Biochemist: The target is a DUF86 domain-containing protein from the Rhizobium/Agrobacterium group, with this sequence: MSFDRGRLLDHIEQMEEAAENAIAFVSNSEKIDVIRDIKTQMAVSMALVILGESVAKVLRLNPHIGDDHPEIPWMKIKAMRNLVAHDYFELEFEVVWKTVREDLPQLLAQLRALRHIHAQGE

The starting design is a 93-residue minibinder: DLLDRIRELLERMKELARRGENEEEFVRTYYEADRVFEEATKNPEYDDAIDSILRGFEAELKNSPELNEFFAKVNEDPSAQAVLEAERERRRQ

The two are predicted to dock like this:
């Protein structure tokens, strides 16, 4: 419904905050320190759960947003929570670490642009 | 229910950290909380409560000297790290 626009914007902001937190938790750390650091793993896991849940909320409120904004990897982000929760080997967590370091900064910029578009008039 | 279970598990983790004991149980409790979160996230009605719970605990992780000191113990404890690896393998089933 169109009057769910405020909820859509809130979920996009939640995605932004979660991405910012995940980036911050790893930005001052070496990869090996993150793999062995249960605090950082917990913090990143929580941020990725929030991010994945916020994507799920956005997709429910706007099922066509994936087609309208294909540059954002909606399904990969939604699935990220399960990857972290089922990170069974150090290699798999290295993939999550790489995603946070290399992909989330671009996602954050994309989310900020998306929120601006929807705040302006939609 | 699931939300109450999550709160209980997070409180248990904080209690273990305050006592400075049972690094292995801390890791097990973390993965149990993660499993319950995964189940709870399947129900959209819980989304706002889940977000609130996670943000609160994340703030405590950032600002609590006791938790930070205990995490350092957990990170250096080979037995806790072995439990972490075993829990990761078990969750693949």
């Amino acid at each position: 419904m169109s009057f769910d626009r405020g909820r859509l914007l809130d979920h996009i902001e939640q995605m932004e905050e979660a991405a910012e937190n995940a980036i911050a938790f790893v930005s001052n750390s070496e990869k090996i320190d993150v793999i062995r650091d249960i605090k950082t793993q917990m913090a990143v896991s929580m941020a990725l759960v929030i991010l994945g849940e916020s994507v799920a909320k956005v997709l429910r409120l706007n099922p066509h947003i994936g087609d309208d904004h294909p540059e954002i990897p909606w399904m990969k982000i939604k699935a990220m929570r399960n990857l972290v929760a089922h990170d069974y080997f150090e290699l798999e967590f290295e993939v999550v670490w790489k995603t946070v370091r290399e992909d989330l900064p671009q996602l954050l910029a994309q989310l900020r642009a998306l929120r601006h578009i929807h705040a302006q008039g939609e | 229910d699931l939300l109450d279970r999550i709160r209980e598990l997070l409180e248990r983790m904080k209690e273990l950290a305050r006592r400075g004991e049972n690094e292995e149980e801390f890791v097990r409790t973390y993965y149990e909380a993660d499993r319950v979160f995964e189940e709870a996230t399947k129900n959209p009605e819980y989304d706002d409560a889940i977000d609130s719970i996670l943000r609160g605990f994340e703030a405590e992780l950032k600002n609590s000297p006791e938790l930070n000191e205990f995490f350092a113990k957990v990170n250096e404890d080979p037995s806790a790290q072995a439990v972490l690896e075993a829990e990761r393998e078990r969750r693949r089933q």

Where does it sit?

Structural biologist: On a mostly helical surface that includes target I38, M42, E53 and H86. Every structure and binding outcome here is computed, and none is measured.

Biochemist: In the first trial, how does E58R alter the interaction? Binder E58, in helix 3, hydrogen-bonds to target N21.

Structural biologist: The predicted interaction is diminished, so the start remains the parent sequence, the best design so far. No reliable pose emerges; perhaps a long, positive arginine fits poorly beside target N21.

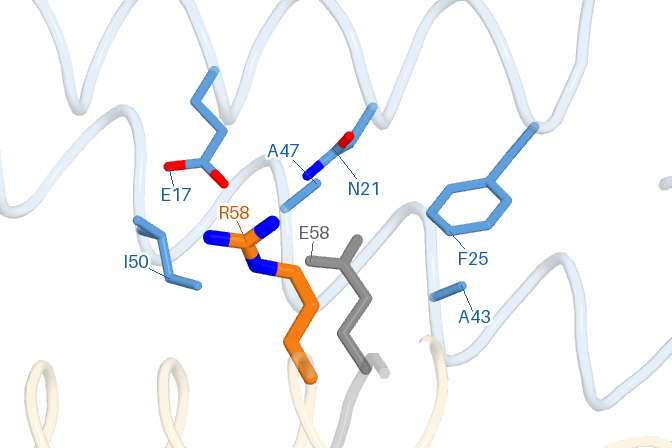
E58R near target N21 and F25, with the old side chain gray, the new one orange and target residues blue. The close-ups each come from a single predicted structure, whose polar contacts are dashed; the discussion ignores those that don't recur across predictions.

Biochemist: Binder F71, in helix 4, rests against target I38, K39 and M42. Does F71W undermine the parent sequence?

Structural biologist: Yes, predicted binding suffers, and the substitution is dropped. The binder cannot be placed with confidence, but tryptophan may simply be too bulky here.

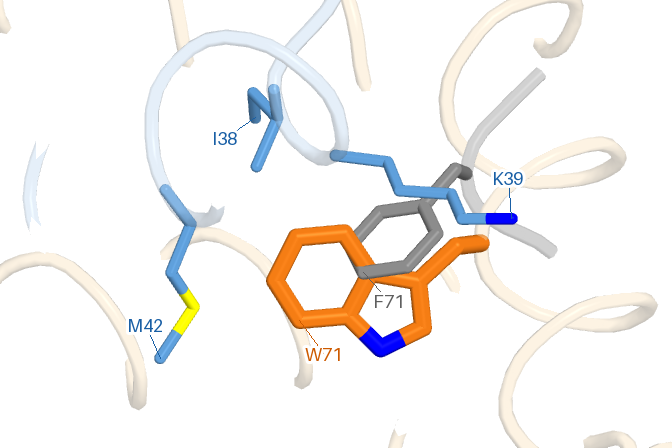
F71W beside target I38, K39 and M42.

Biochemist: How does Y30R with D47E and E58D rank? Binder Y30, in helix 2, touches target I38 and M42; D47 lies by target E53 and K57 and pairs with R60; E58 bonds to target N21.

Structural biologist: Below the parent sequence in predicted binding. The pose is uncertain and no substitution is isolated, though arginine may suit the nonpolar patch poorly.

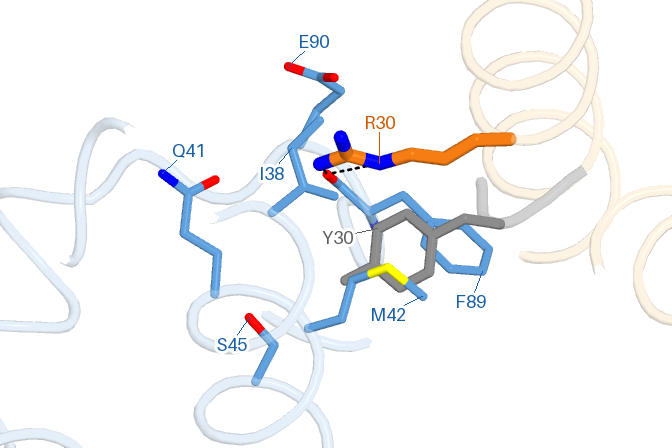
Y30R near target I38 and M42.

Biochemist: Would F37V, N75V and R91A together strengthen binding? Binder F37 has no lasting partner, N75 hydrogen-bonds to target D37 and the I38 backbone, and R91 to the target's A85 backbone.

Structural biologist: No, it is predicted to weaken, with no dependable pose. Valine and alanine cannot make those side-chain hydrogen bonds, which is a plausible cost.

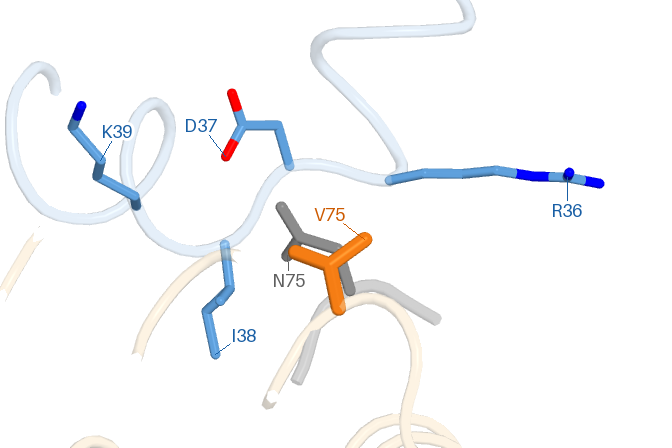
N75V beside target D37 and I38.

Biochemist: Binder T41 touches target E53, and binder D51 forms a salt bridge with target K57. Can T41I with D51I out-bind the parent sequence?

Structural biologist: Yes, it is predicted to, and both carry forward. Both isoleucines meet target E53, and I41 also reaches target R81. Packing along the carbon stems of these charged residues may outweigh the lost salt bridge.

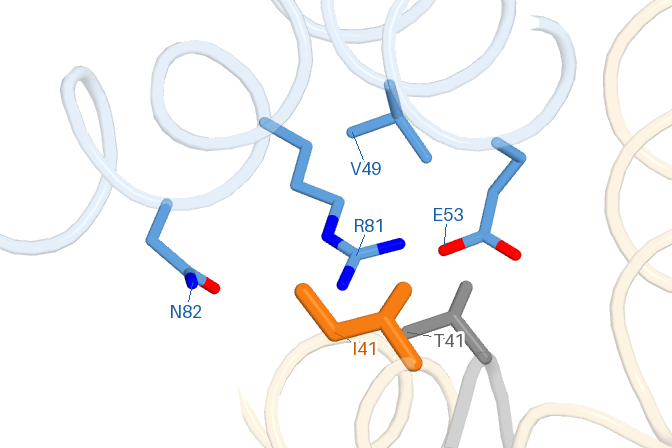
T41I near target E53 and R81.

Biochemist: Would F71L help or hurt, where phenylalanine meets target I38, K39 and M42?

Structural biologist: It helps in the prediction and is kept. Leucine retains target I38 and K39, while binder F26 and L61 pick up target M42. Given the tryptophan result, a smaller side chain probably lets its neighbors settle closer.

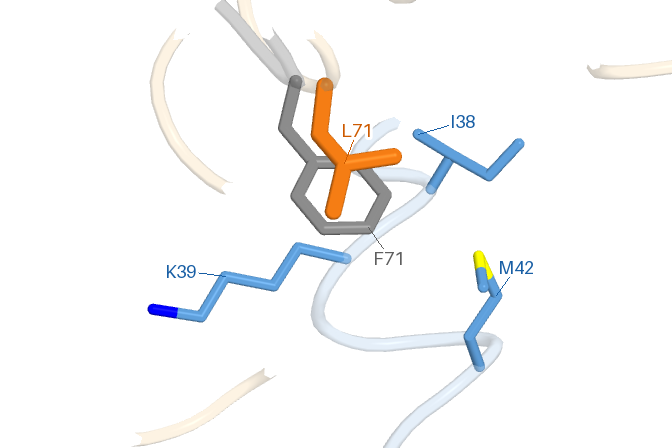
F71L beside target I38, K39 and M42.

Biochemist: What do F37I, E58V and L84F do to the interaction? Binder E58 bonds to target N21, while F37 and L84 lack steady partners.

Structural biologist: The modelled interaction is enhanced, and all three join the parent sequence. V58 nestles against target N21, F25 and M46; F84 meets target I38, Q41 and F89; I37 grazes target V49. Broader nonpolar contact is the likely reason, though the credit cannot be divided.

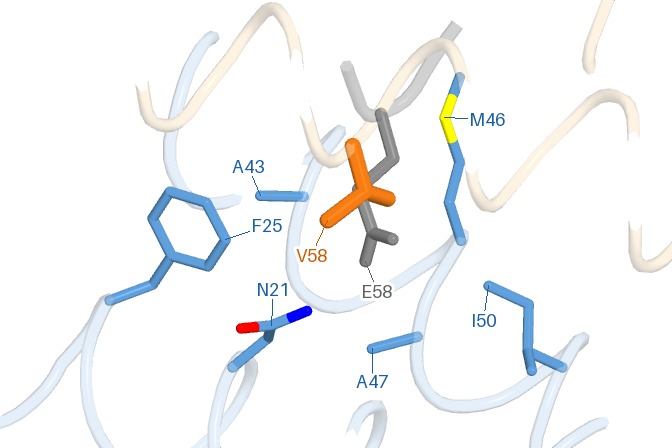
E58V among target N21, F25 and M46.

Biochemist: Does combining Y30L, P44K and F84L undermine that? Binder Y30 covers target I38, M42 and M46, P44 brushes target R60, and F84 meets target I38, Q41 and F89.

Structural biologist: No, it is predicted to keep pace, so the parent sequence stands. L30 touches target I38, M42 and F89, K44 leans on target R60, and L84 loses contact. The rings may be dispensable, or gains may offset losses.

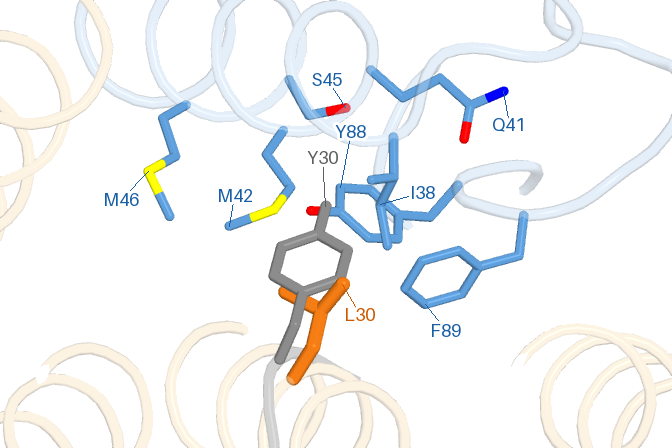
Y30L near target I38, M42 and F89.

Biochemist: Where does E38Y with K62L rank? Binder E38 skims target A85, and K62 contacts target F25 and hydrogen-bonds to N21.

Structural biologist: Level with the parent sequence in predicted binding, and neither is kept. Y38 lies against target A85 and H86, while L62 holds only target F25. New packing may balance the lost hydrogen bond.

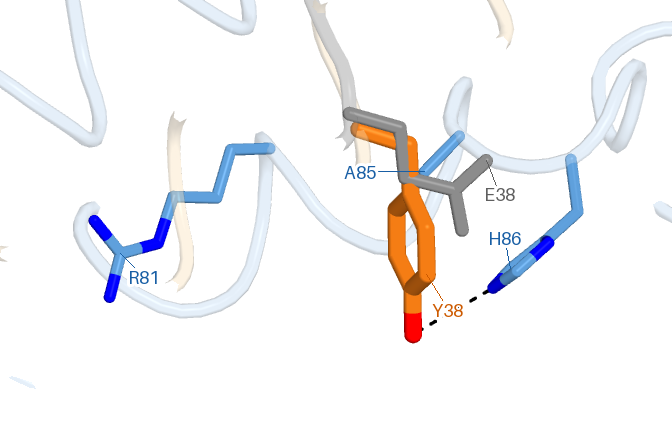
E38Y beside target A85 and H86.

Biochemist: If the binder carried V27Y, D34M and E38G, all in helix 2, would binding strengthen? V27 has no stable contact, and D34 and E38 only graze target S45 and A85, respectively.

Structural biologist: Yes, it is expected to, and this becomes the parent sequence. Y27 reaches target I38, and the G38 backbone hydrogen-bonds to target H86. Binder M34, Y30 and Y31 now gather on target Y88. Shedding two poorly engaged acids may let the helix lie closer.

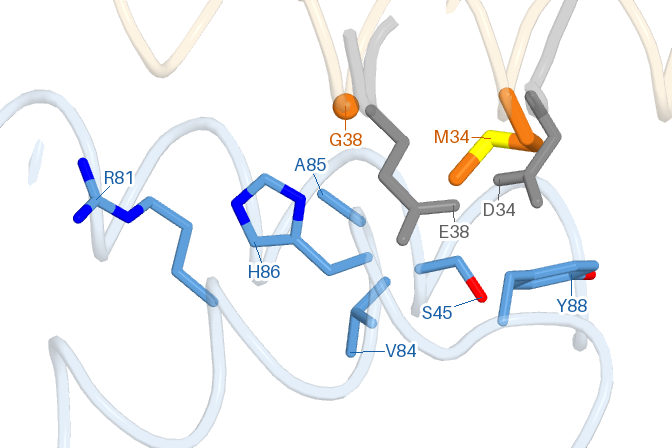
D34M and E38G near target A85, H86 and Y88.

Biochemist: Can Y30N with P44Y out-bind that? Binder Y30 touches target M42, M46 and Y88, hydrogen-bonding to the last, and P44 brushes target R60.

Structural biologist: No, it falls short in the prediction. N30 keeps target M42 and the hydrogen bond but loses its other packing, Y44 finds no steady partner, and binder D47 loses its salt bridge to target R60. Either loss could matter.

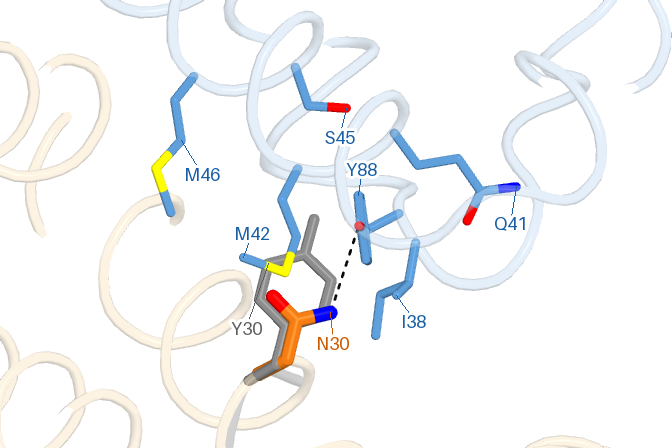
Y30N near target M42, M46 and Y88.

Biochemist: Would Y30F, Y31F and A33V help or hurt? Binder Y30 has those same contacts, Y31 rests on target Y88 and F89, and A33 has no lasting partner.

Structural biologist: Neither, by prediction, so the parent sequence stays. Both phenylalanines preserve the packing, and V33 just reaches target M46. The hydrogen bond to target Y88 disappears, suggesting that the ring matters more than its hydroxyl.

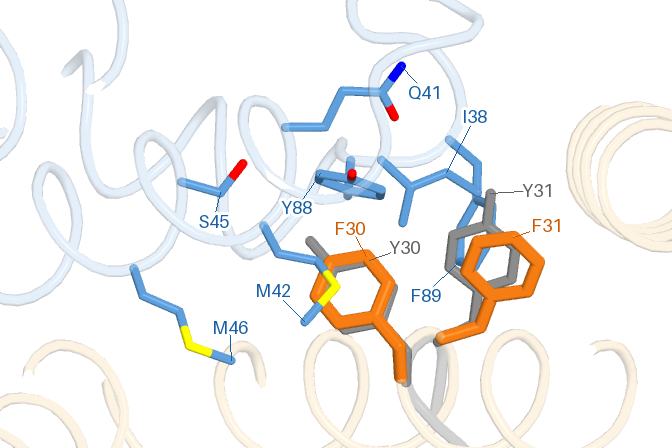
Y30F and Y31F near target M42, Y88 and F89.

Biochemist: How do Y27F, G38P and R91E alter the interaction? Binder Y27 touches target I38, G38 bonds to target H86, and R91 lies on target F89.

Structural biologist: The computed interaction is essentially unaltered, and none is retained. F27 and E91 keep their partners, while proline trades the hydrogen bond for packing against target A85 and H86, apparently an even exchange.

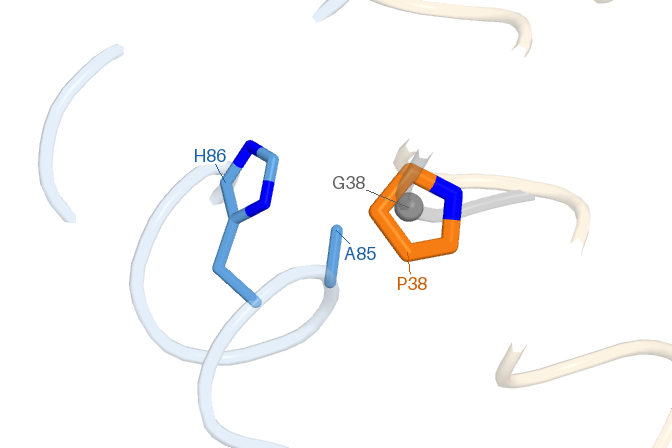
G38P beside target A85 and H86.

Biochemist: Do D47N, V74E and R88L undermine the parent sequence? Binder D47 touches target K57 and pairs with R60, and V74 touches target I38. Binder R88, in helix 5, pairs with target E92 and bonds to the F89 and L91 backbones.

Structural biologist: Yes, predicted binding falls sharply. N47 bonds to target E53 instead, E74 scarcely reaches target I38, and L88 merely rests on target F89. Removing salt bridges while putting a charge beside a nonpolar residue probably compounds the damage.

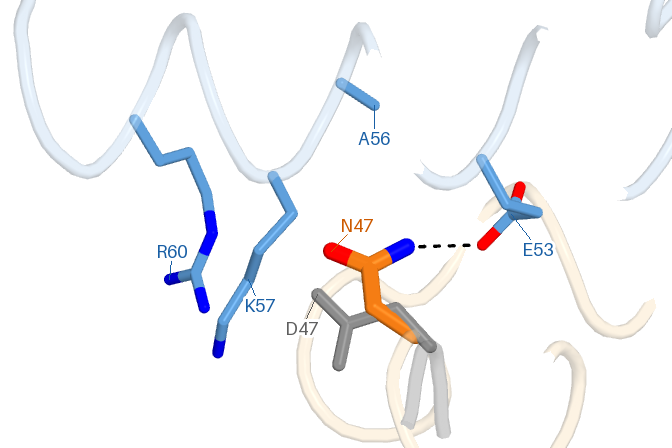
D47N near target E53, K57 and R60.

Biochemist: How should F26Y with Q81D be ranked? Binder F26 sits against target M42, and Q81 lightly touches target R36.

Structural biologist: Far below the parent sequence in predicted binding. Y26 still meets target M42, and D81 has no steady partner. The contacts do not explain so large a drop, though burying a hydroxyl could be costly.

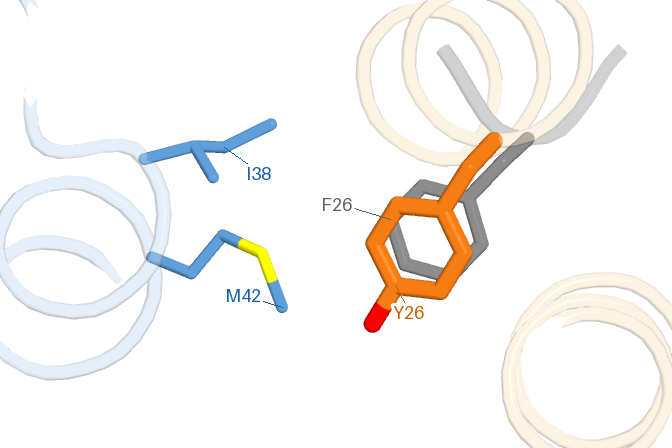
F26Y beside target I38 and M42.

Biochemist: Would binding get stronger with Y27Q, L54E and N75Q? Binder Y27 touches target I38, L54 covers target M46, V49 and I50, and N75 bonds to target D37 and I38.

Structural biologist: No, it is expected to weaken. Q27 and E54 keep their neighbors, Q75 bonds to the target backbone at R36 and I38, and binder Y30 and Y31 lose target Y88. A carboxylate in nonpolar surroundings is one likely liability.

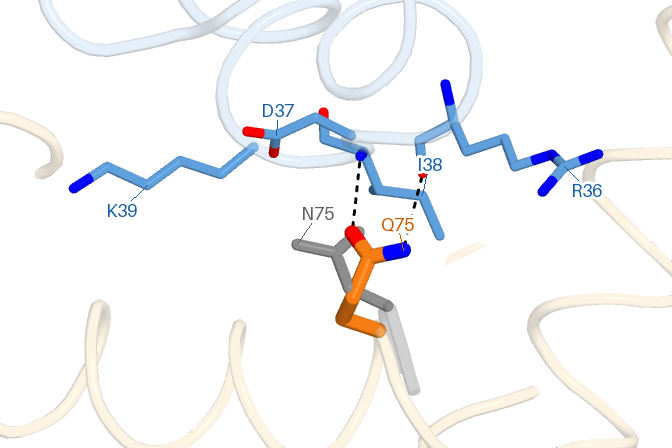
N75Q near target R36, D37 and I38.

Biochemist: Can I41G with F57Y and L61E out-bind the parent sequence? Binder I41 contacts target E53, R81, A85 and H86; F57 meets target M42 and M46; L61 meets target M42 and A43.

Structural biologist: No, it is predicted to fall far short. G41 and E61 make only glancing contacts, and Y57 keeps just target M46. Stripping away packing, especially around target M42, probably accounts for it.

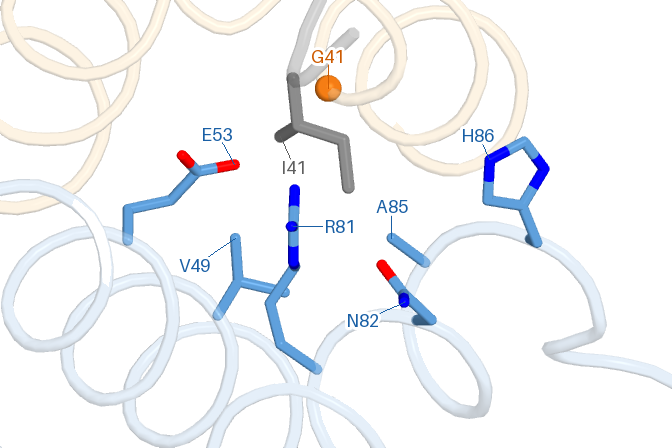
I41G among target E53, R81, A85 and H86.

Biochemist: Would Y27L, Y30Q and L61Y help or hurt? Binder Y27 touches target I38, Y30 covers target M42, M46 and Y88, and L61 meets target M42 and A43.

Structural biologist: They hurt predicted binding badly. L27 keeps target I38, Q30 retains only target M42 and the Y88 hydrogen bond, and Y61 adds target F25. Binder I41 loses target A85 and H86. Thinner packing at position 30 and crowding at 61 may shift the binder.

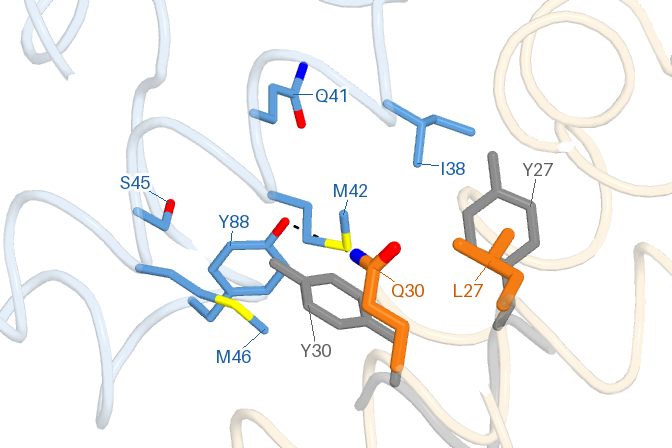
Y30Q and Y27L near target I38, M42 and Y88.

Biochemist: Which design is best overall?

Structural biologist: The one from the tenth trial, carrying V27Y, D34M, F37I, E38G, T41I, D51I, E58V, F71L and L84F. It ranks far above the start in predicted binding, with a confidently modelled interface: DLLDRIRELLERMKELARRGENEEEFYRTYYEAMRVIGEAIKNPEYDDAIISILRGFVAELKNSPELNEFLAKVNEDPSAQAVFEAERERRRQ

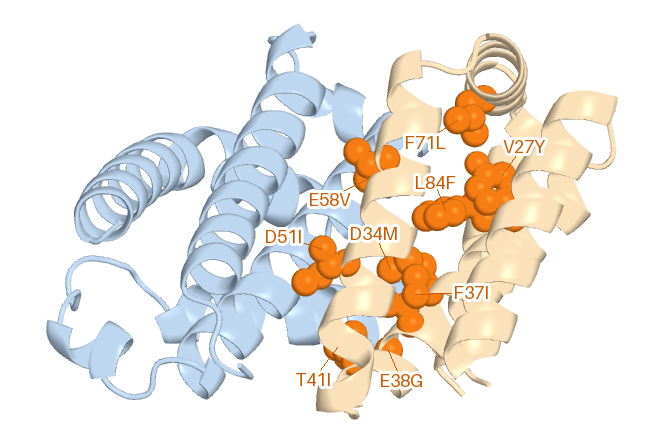
The final complex, with the target pale blue, the binder pale orange and side chains that differ from the start as orange spheres.

Biochemist: So what does this target want from a binder?

Structural biologist: The predictions favor a nonpolar core, with binder F26, L54, F57 and L61 over the target helix running from M42 to I50. They prefer leucine to larger rings at binder position 71, the only gain traced to a single substitution. Grouped substitutions support isoleucines at 41 and 51 against target E53, valine at 58 near target F25, and methionine at 34 with aromatics at 30 and 31 around target Y88. Leucine also appears tolerated at 30, and position 38 accepts varied side chains.

Around that core, they favor keeping polar anchors: binder D47 with target R60, binder N75 with target D37, and binder R88 with target E92. They argue against arginine at 58 and tryptophan at 71. Less certainly, since these come in combinations, they disfavor strongly polar residues at 30, glycine at 41, tyrosine at 26, 57 or 61, and acids at 54, 61 or 74, where the target presents nonpolar surface.